Mutating an antibody Fv against a Persephonella zinc ribbon protein

The target was a zinc ribbon domain-containing protein from Persephonella, with this sequence: MFIIRCSNCGFEITDEKQVRLYGGVDLAVKVVSIPGSPVEKRRQISNLFNQHKVPCPKCKKTDIWTWL

The starting antibody Fv was: VH: QVQLVQSGAEVKKPGASVKVSCKASGYTFTSSNINWVRQAPGQGLEWMGDIDPNSGNTQYDKKFQGRVTMTRDTSISTAYMELSRLRSDDTAVYYCARENFNYDEEDNEEVWGQGTTVTVSS VL: DIQMTQSPSFLSASVGDRVTITCRASQGIMTWLAWYQQKPEKAPKRLIYAMDYLDSGVPSRFSGSGSGTEFTLTISSLQPEDFATYYCQQSRVFPYTFGQGTKLEIK

The predicted pose of the binder on its target:
Amino acid sequence: MFIIRCSNCGFEITDEKQVRLYGGVDLAVKVVSIPGSPVEKRRQISNLFNQHKVPCPKCKKTDIWTWL
Amino acid sequence: QVQLVQSGAEVKKPGASVKVSCKASGYTFTSSNINWVRQAPGQGLEWMGDIDPNSGNTQYDKKFQGRVTMTRDTSISTAYMELSRLRSDDTAVYYCARENFNYDEEDNEEVWGQGTTVTVSS
Amino acid sequence: DIQMTQSPSFLSASVGDRVTITCRASQGIMTWLAWYQQKPEKAPKRLIYAMDYLDSGVPSRFSGSGSGTEFTLTISSLQPEDFATYYCQQSRVFPYTFGQGTKLEIK
């Protein structure tokens, strides 16, 4: 089960460790401050990753994160 | 074990081309990008470019644009880097390296080839 | 291109010392920074990825920290096998540039 994924190449972020790994500490703090499990807040996590131009680790594109 | 084995040392004259091979084993070749990095004698590391072995798509540092070609043959799990119009300042050790961006796998190790020495001399 | 500047370029220290190497990026790179160790005539070996994650099999005396444009590699208690050259590399923005290196010599 994924939290968010790259709409260009399909790379998936599947747990909270990966959210911090790829989004960084500052983004992870924002994610933790939102109530709920990572799966419950997938839409907010996707929006944060896109807002902060987090690149996909595989294809390196930005503005490609999706929760669907 | 994940392993990248490169072709042997090359001695070339200015103006020639060199093609270095990088044979992968121990993992699914198309699942990871291959990076090419060189190191001139006594100098630091210089990123040259990469290739996605699944699609064949490449990125090259503009310093090498027009002289470098990175390719692969998925049937033998081998990546190639060709550098043309060689100059004496292209003398370096050339490395291939596996990019592994899925850090939750048991095998999350970034792996490097042993290096290929290319000497360009008159 | 993002320029990566390491300091110091050369460092001499004794076994047991705490060693700190700094890497500065010319632009923000978030956490997309790796640290490499290279021994003479060997390929580089990644120690740290994503700023502060230890690669598998890397001794816990190695740690990374930083944010944005300033990053630090720390060796908490220097060992004889830590004699090497250390490089940072950013992977946020193509091309994925390396720092110029820090040569660590053990006295």

All the structures and binding effects described here were predicted by computer, and none was measured.

We began with T31N in CDR-L1 of VL, numbering each chain sequentially. Predicted binding improved. The threonine had rested against target Gly24, whereas the asparagine made a hydrogen bond to the backbone of target Leu21. Nearby, VL Tyr53 gained packing against target Arg20. An amide reaches a little farther than a threonine hydroxyl, which probably brought the backbone within range. VL Asn31 became part of the parent sequence, the best design so far.

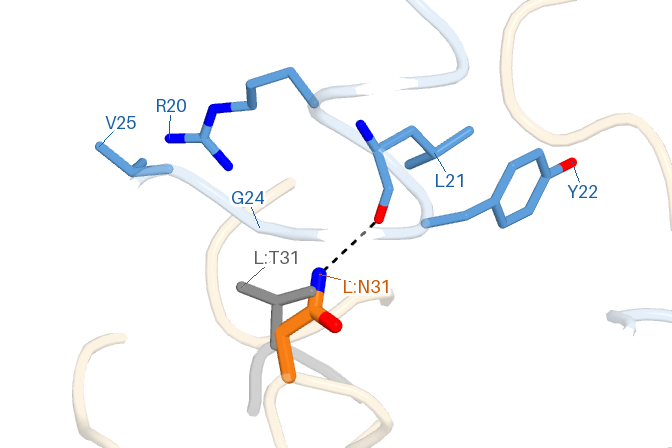
VL T31N, with the old side chain in gray, the new one in orange, and target residues including Leu21 and Gly24 in blue. In every panel, a dashed line is a polar contact in that particular model; the description keeps to bonds found in a majority of the models.

The next round tried VL N31Y, and the modelled interface deteriorated. Tyrosine lay against target Tyr22 and Gly24, and the hydrogen bond moved from the backbone of Leu21 to that of Tyr22. New contacts appeared at target Lys58 and Lys60, but the salt bridges from VH Glu99 to target Lys60 and from VL Asp52 to target Arg20 disappeared, and VL Met30 left target Val54. The bulky ring may have shifted how the whole Fv sat. Asparagine stayed.

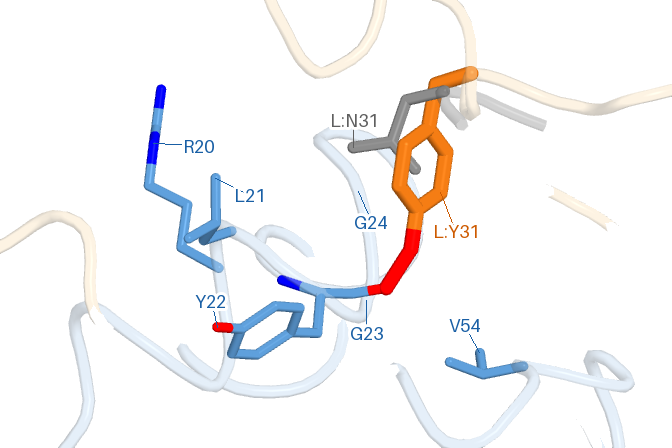
VL N31Y beside target Leu21, Tyr22, Gly24 and Val54.

Then came VL F94L, in CDR-L3, which improved predicted binding by a large margin. The phenylalanine had made no consistent contact with the target. Leucine settled against target Lys60, and VL Tyr96 gained a hydrogen bond to that same residue. Lysine carries a long hydrocarbon stem beneath its charge, and the smaller leucine plausibly fitted along it where a rigid ring could not. This mutation was carried forward.

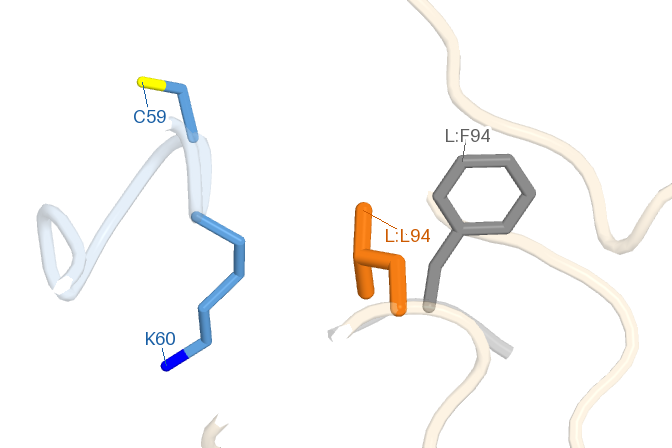
VL F94L with target Cys59 and Lys60.

On that new parent sequence, VL N31T restored the original threonine. Predicted binding was reduced. The hydrogen bond to the backbone of target Leu21 was gone, and threonine only grazed Leu21 and Gly24. That bond apparently still mattered with VL Leu94 in place, and the asparagine was kept.

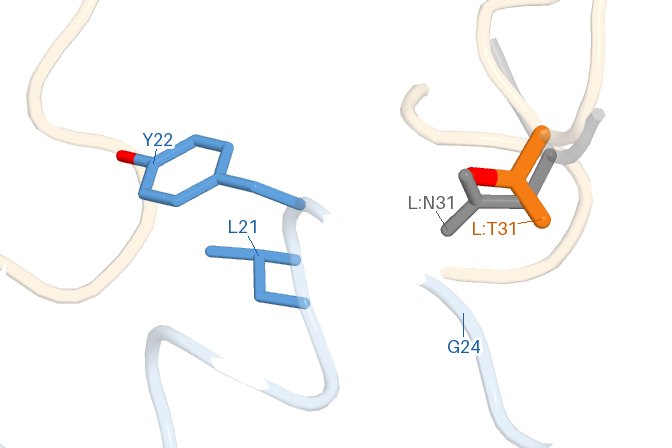
VL N31T near target Leu21, Tyr22 and Gly24.

The fifth round made VL R92D in CDR-L3, and predicted binding fell sharply. Arginine had formed hydrogen bonds to the backbone of target His52 and Lys53 while leaning on Pro55. With aspartate, the complex could not be modelled reliably, so we had no new contacts to inspect. A short, negative side chain would presumably be poor both at covering a proline and at approaching backbone carbonyls. The mutation was dropped.

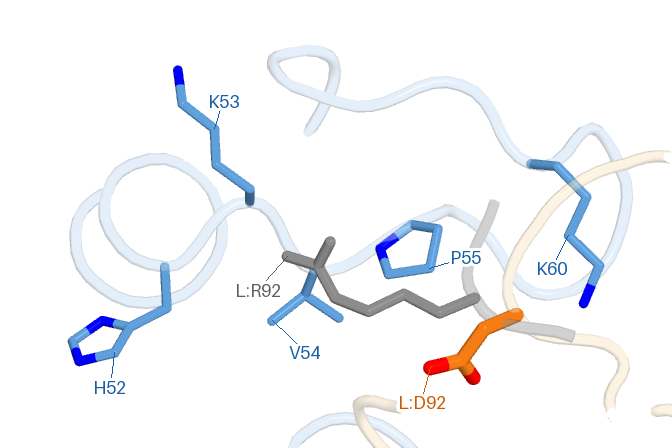
VL R92D with target His52, Lys53 and Pro55.

At the same position, VL R92F improved the modelled interface. Phenylalanine gave up the arginine's hydrogen bonds, but packed against target Lys53 as well as Pro55. In CDR-L1, VL Met30 also gained contact with target Leu27 and His52. Taken with the aspartate result, this suggested that the site rewarded a side chain with enough length and nonpolar surface to cover it, with no need for a positive charge. Phe92 joined Asn31 and Leu94 in VL of the parent sequence.

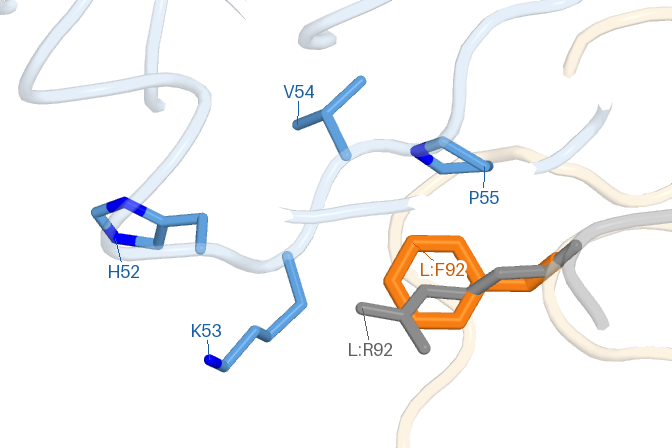
VL R92F alongside target His52, Lys53, Val54 and Pro55.

Over in CDR-L2, VL Y53E left predicted binding essentially unchanged. Tyrosine had lain against target Arg20 and Leu21. Glutamate kept the Leu21 contact and formed a salt bridge with Arg20, while VH Asp104 picked up contacts with target Lys17 and Gln18. The new interactions seemed only to repay the loss of the ring, and the parent sequence kept its tyrosine.

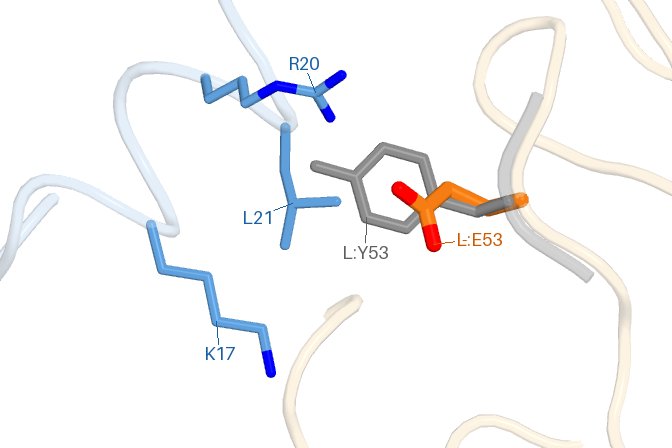
VL Y53E with target Lys17, Arg20 and Leu21.

The eighth round brought VH E99D, in CDR-H3. The modelled interface was about as good as before. Both acids formed a salt bridge with target Lys60, perhaps because the flexible lysine could adjust to a shorter partner. An added salt bridge between VH Asp104 and target Lys17 gave no clear benefit, and glutamate was retained.

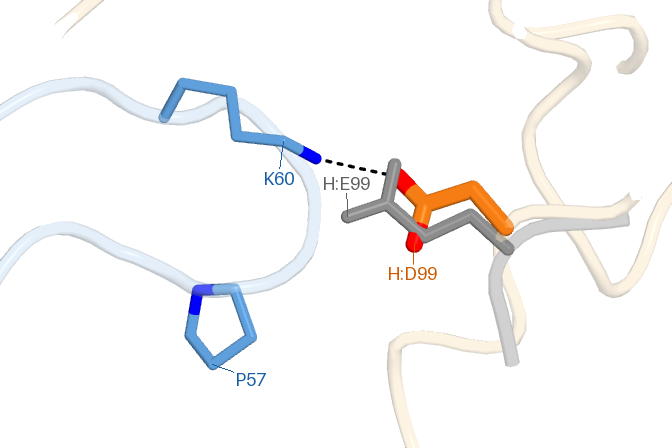
VH E99D beside target Pro57 and Lys60.

VL N31T then came up again, this time with VL Phe92 present, and it reduced predicted binding. Threonine touched target Gly24, as the asparagine by now did too, but lacked the hydrogen bond to the backbone of target Leu21. With the packing shared, that bond stood out as the likely reason for the difference. The parent sequence was left alone.

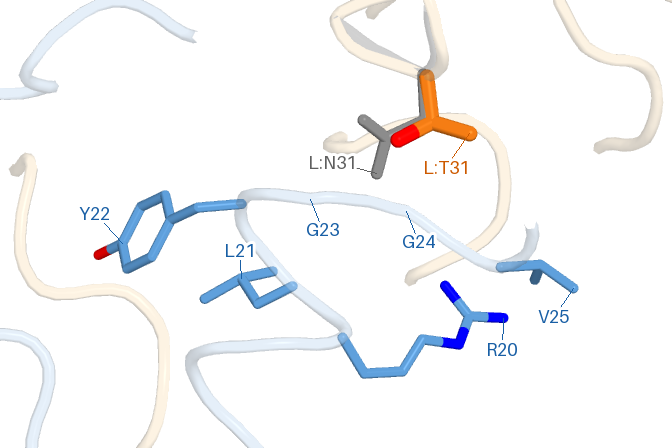
VL N31T against the target stretch from Arg20 to Val25.

With VH N33Y, in CDR-H1, the modelled interface deteriorated badly. Asparagine had made a hydrogen bond to the backbone of target Lys58. Tyrosine also made such a bond and added packing against that lysine, so the contacts did not explain the result. The large ring may have been hard to accommodate, but that was only a guess. It was not carried forward.

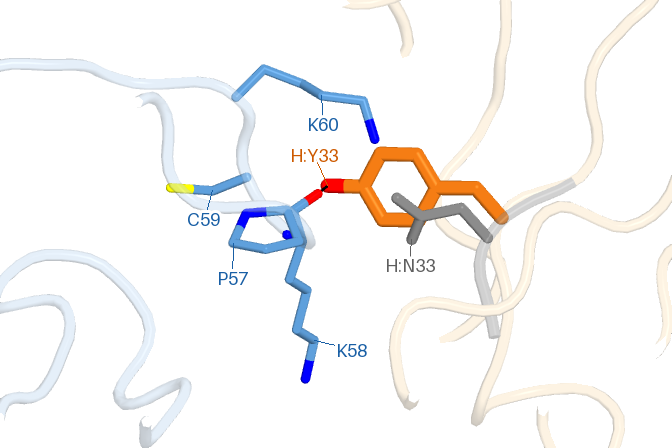
VH N33Y with target Pro57, Lys58, Cys59 and Lys60.

Next, VH Y103F removed a hydroxyl from CDR-H3, and predicted binding held about level. Like the tyrosine, phenylalanine sat against target Leu21. It also touched target Tyr22 and made a hydrogen bond to it through its own backbone. The hydroxyl appeared dispensable, but the added contacts brought no clear advantage, and tyrosine remained.

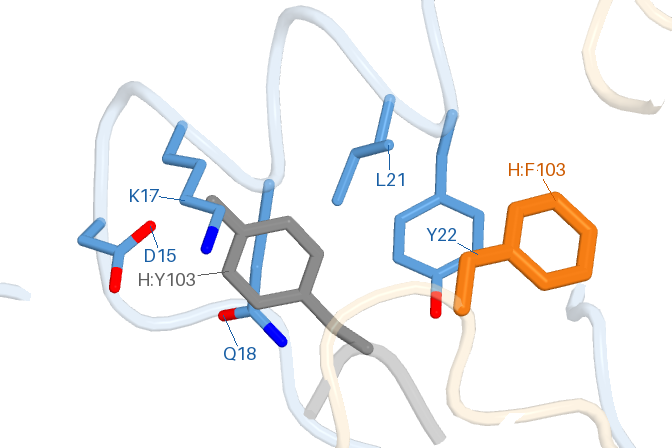
VH Y103F near target Gln18, Leu21 and Tyr22.

The twelfth round tested VH N33D. Predicted binding was reduced. Aspartate replaced the hydrogen bond to the backbone of target Lys58 with a salt bridge to its side chain, and VL Met30 lost touch with target Leu27. Since aspartate and asparagine are nearly the same size, bulk could not account for this one. Together with the tyrosine result, it suggested a need for both compactness and a hydrogen bond donor. VH Asn33 stayed.

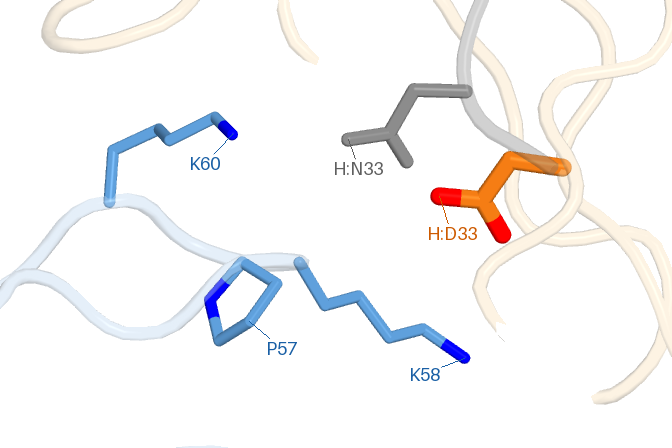
VH N33D beside target Pro57, Lys58 and Lys60.

Back in CDR-L1, VL N31I caused a large drop in predicted binding. Isoleucine could not supply the hydrogen bond to target Leu21, and merely brushed Leu21, Tyr22 and Gly24. Its neighbours suffered too: VL Met30 lost target Leu27 and His52, and VL Trp32 lost its hydrogen bond to the backbone of target Tyr22. A branched, nonpolar side chain probably unsettled this part of the loop. The mutation was discarded.

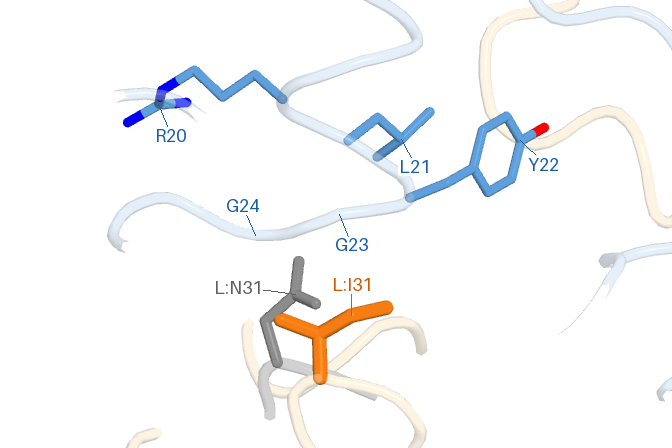
VL N31I with target Leu21, Tyr22, Gly23 and Gly24.

The following mutation was VL A50D, in CDR-L2, and the modelled interface became much worse. Alanine had only just reached target Leu21, whereas aspartate pressed against it. VL Met30 came away from target Leu27 and His52, and VL Asn31 from target Gly24, although VH Asn33 and Asp52 gained packing on target Lys58. Placing a charge against a leucine was likely costly, and the extra size may have nudged CDR-L1 aside. Alanine was kept.

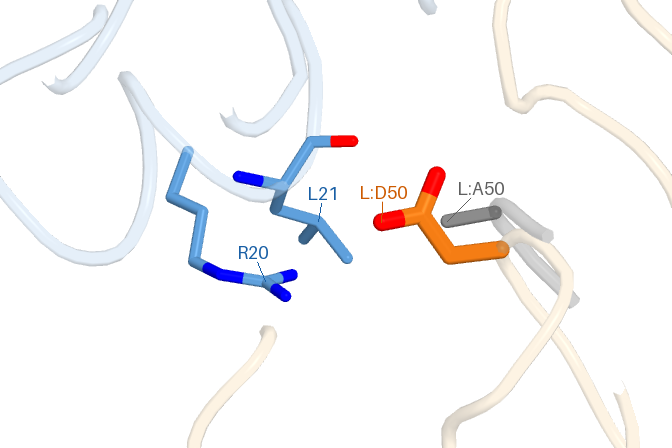
VL A50D next to target Arg20 and Leu21.

In the fifteenth round, VH Y103T made no appreciable difference to predicted binding. Tyrosine had contacted target Leu21, while threonine found no lasting partner on the target, and VL Met30 lost its contact with target His52. With tyrosine, phenylalanine and threonine all faring alike, the ring here seemed to contribute little. The parent sequence stood.

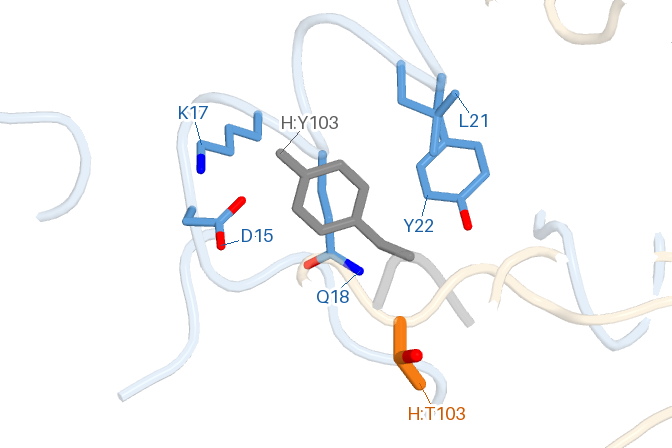
VH Y103T near target Lys17, Gln18, Leu21 and Tyr22.

The best design overall therefore carried VL T31N, F94L and R92F, with VH unaltered. Its predicted binding was greatly improved over the start, and its interface was modelled with confidence.

Its sequence was: VH: QVQLVQSGAEVKKPGASVKVSCKASGYTFTSSNINWVRQAPGQGLEWMGDIDPNSGNTQYDKKFQGRVTMTRDTSISTAYMELSRLRSDDTAVYYCARENFNYDEEDNEEVWGQGTTVTVSS VL: DIQMTQSPSFLSASVGDRVTITCRASQGIMNWLAWYQQKPEKAPKRLIYAMDYLDSGVPSRFSGSGSGTEFTLTISSLQPEDFATYYCQQSFVLPYTFGQGTKLEIK

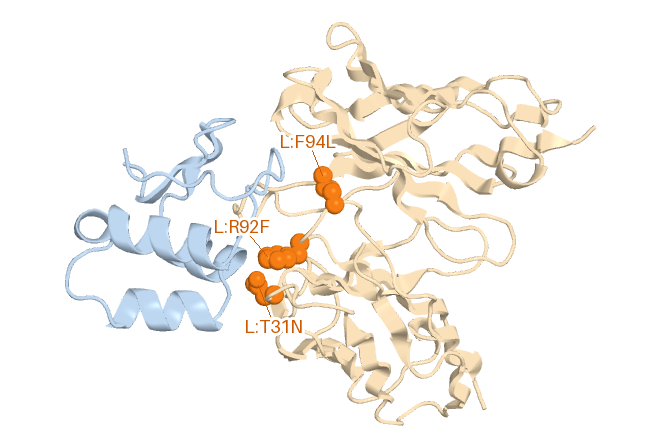
The whole final complex, with the target in pale blue, the Fv in pale orange, and the side chains that differ from the start as orange spheres.

So what did this target want from a binder? The predictions favored compact, neutral amides that could bond to its backbone: VL Asn31 at target Leu21, and VH Asn33 at target Lys58. They favored nonpolar packing from CDR-L3, with an aromatic ring at VL 92 over target Lys53 and Pro55, and a leucine at VL 94 along target Lys60. That lysine was also held by VL Tyr96 and by an acid at VH 99, where either length served.

Around these, VL Met30 and Trp32 and VH Phe101 covered a target surface that included Tyr22, Val54, Pro55 and Pro57, while VL Tyr49 met target Leu21 and VL Asp52 paired with target Arg20. None of these was mutated, so their value was inferred from contacts alone. VL 53 and VH 103 tolerated the replacements tried.

The predictions argued against an acid at VL 50 or VL 92, against threonine, isoleucine or tyrosine at VL 31, and against tyrosine or aspartate at VH 33. New salt bridges did not improve predicted binding in any round where they appeared. Even on this lysine-rich surface, what the predictions favored was well-placed hydrogen bonds to the backbone and close nonpolar packing.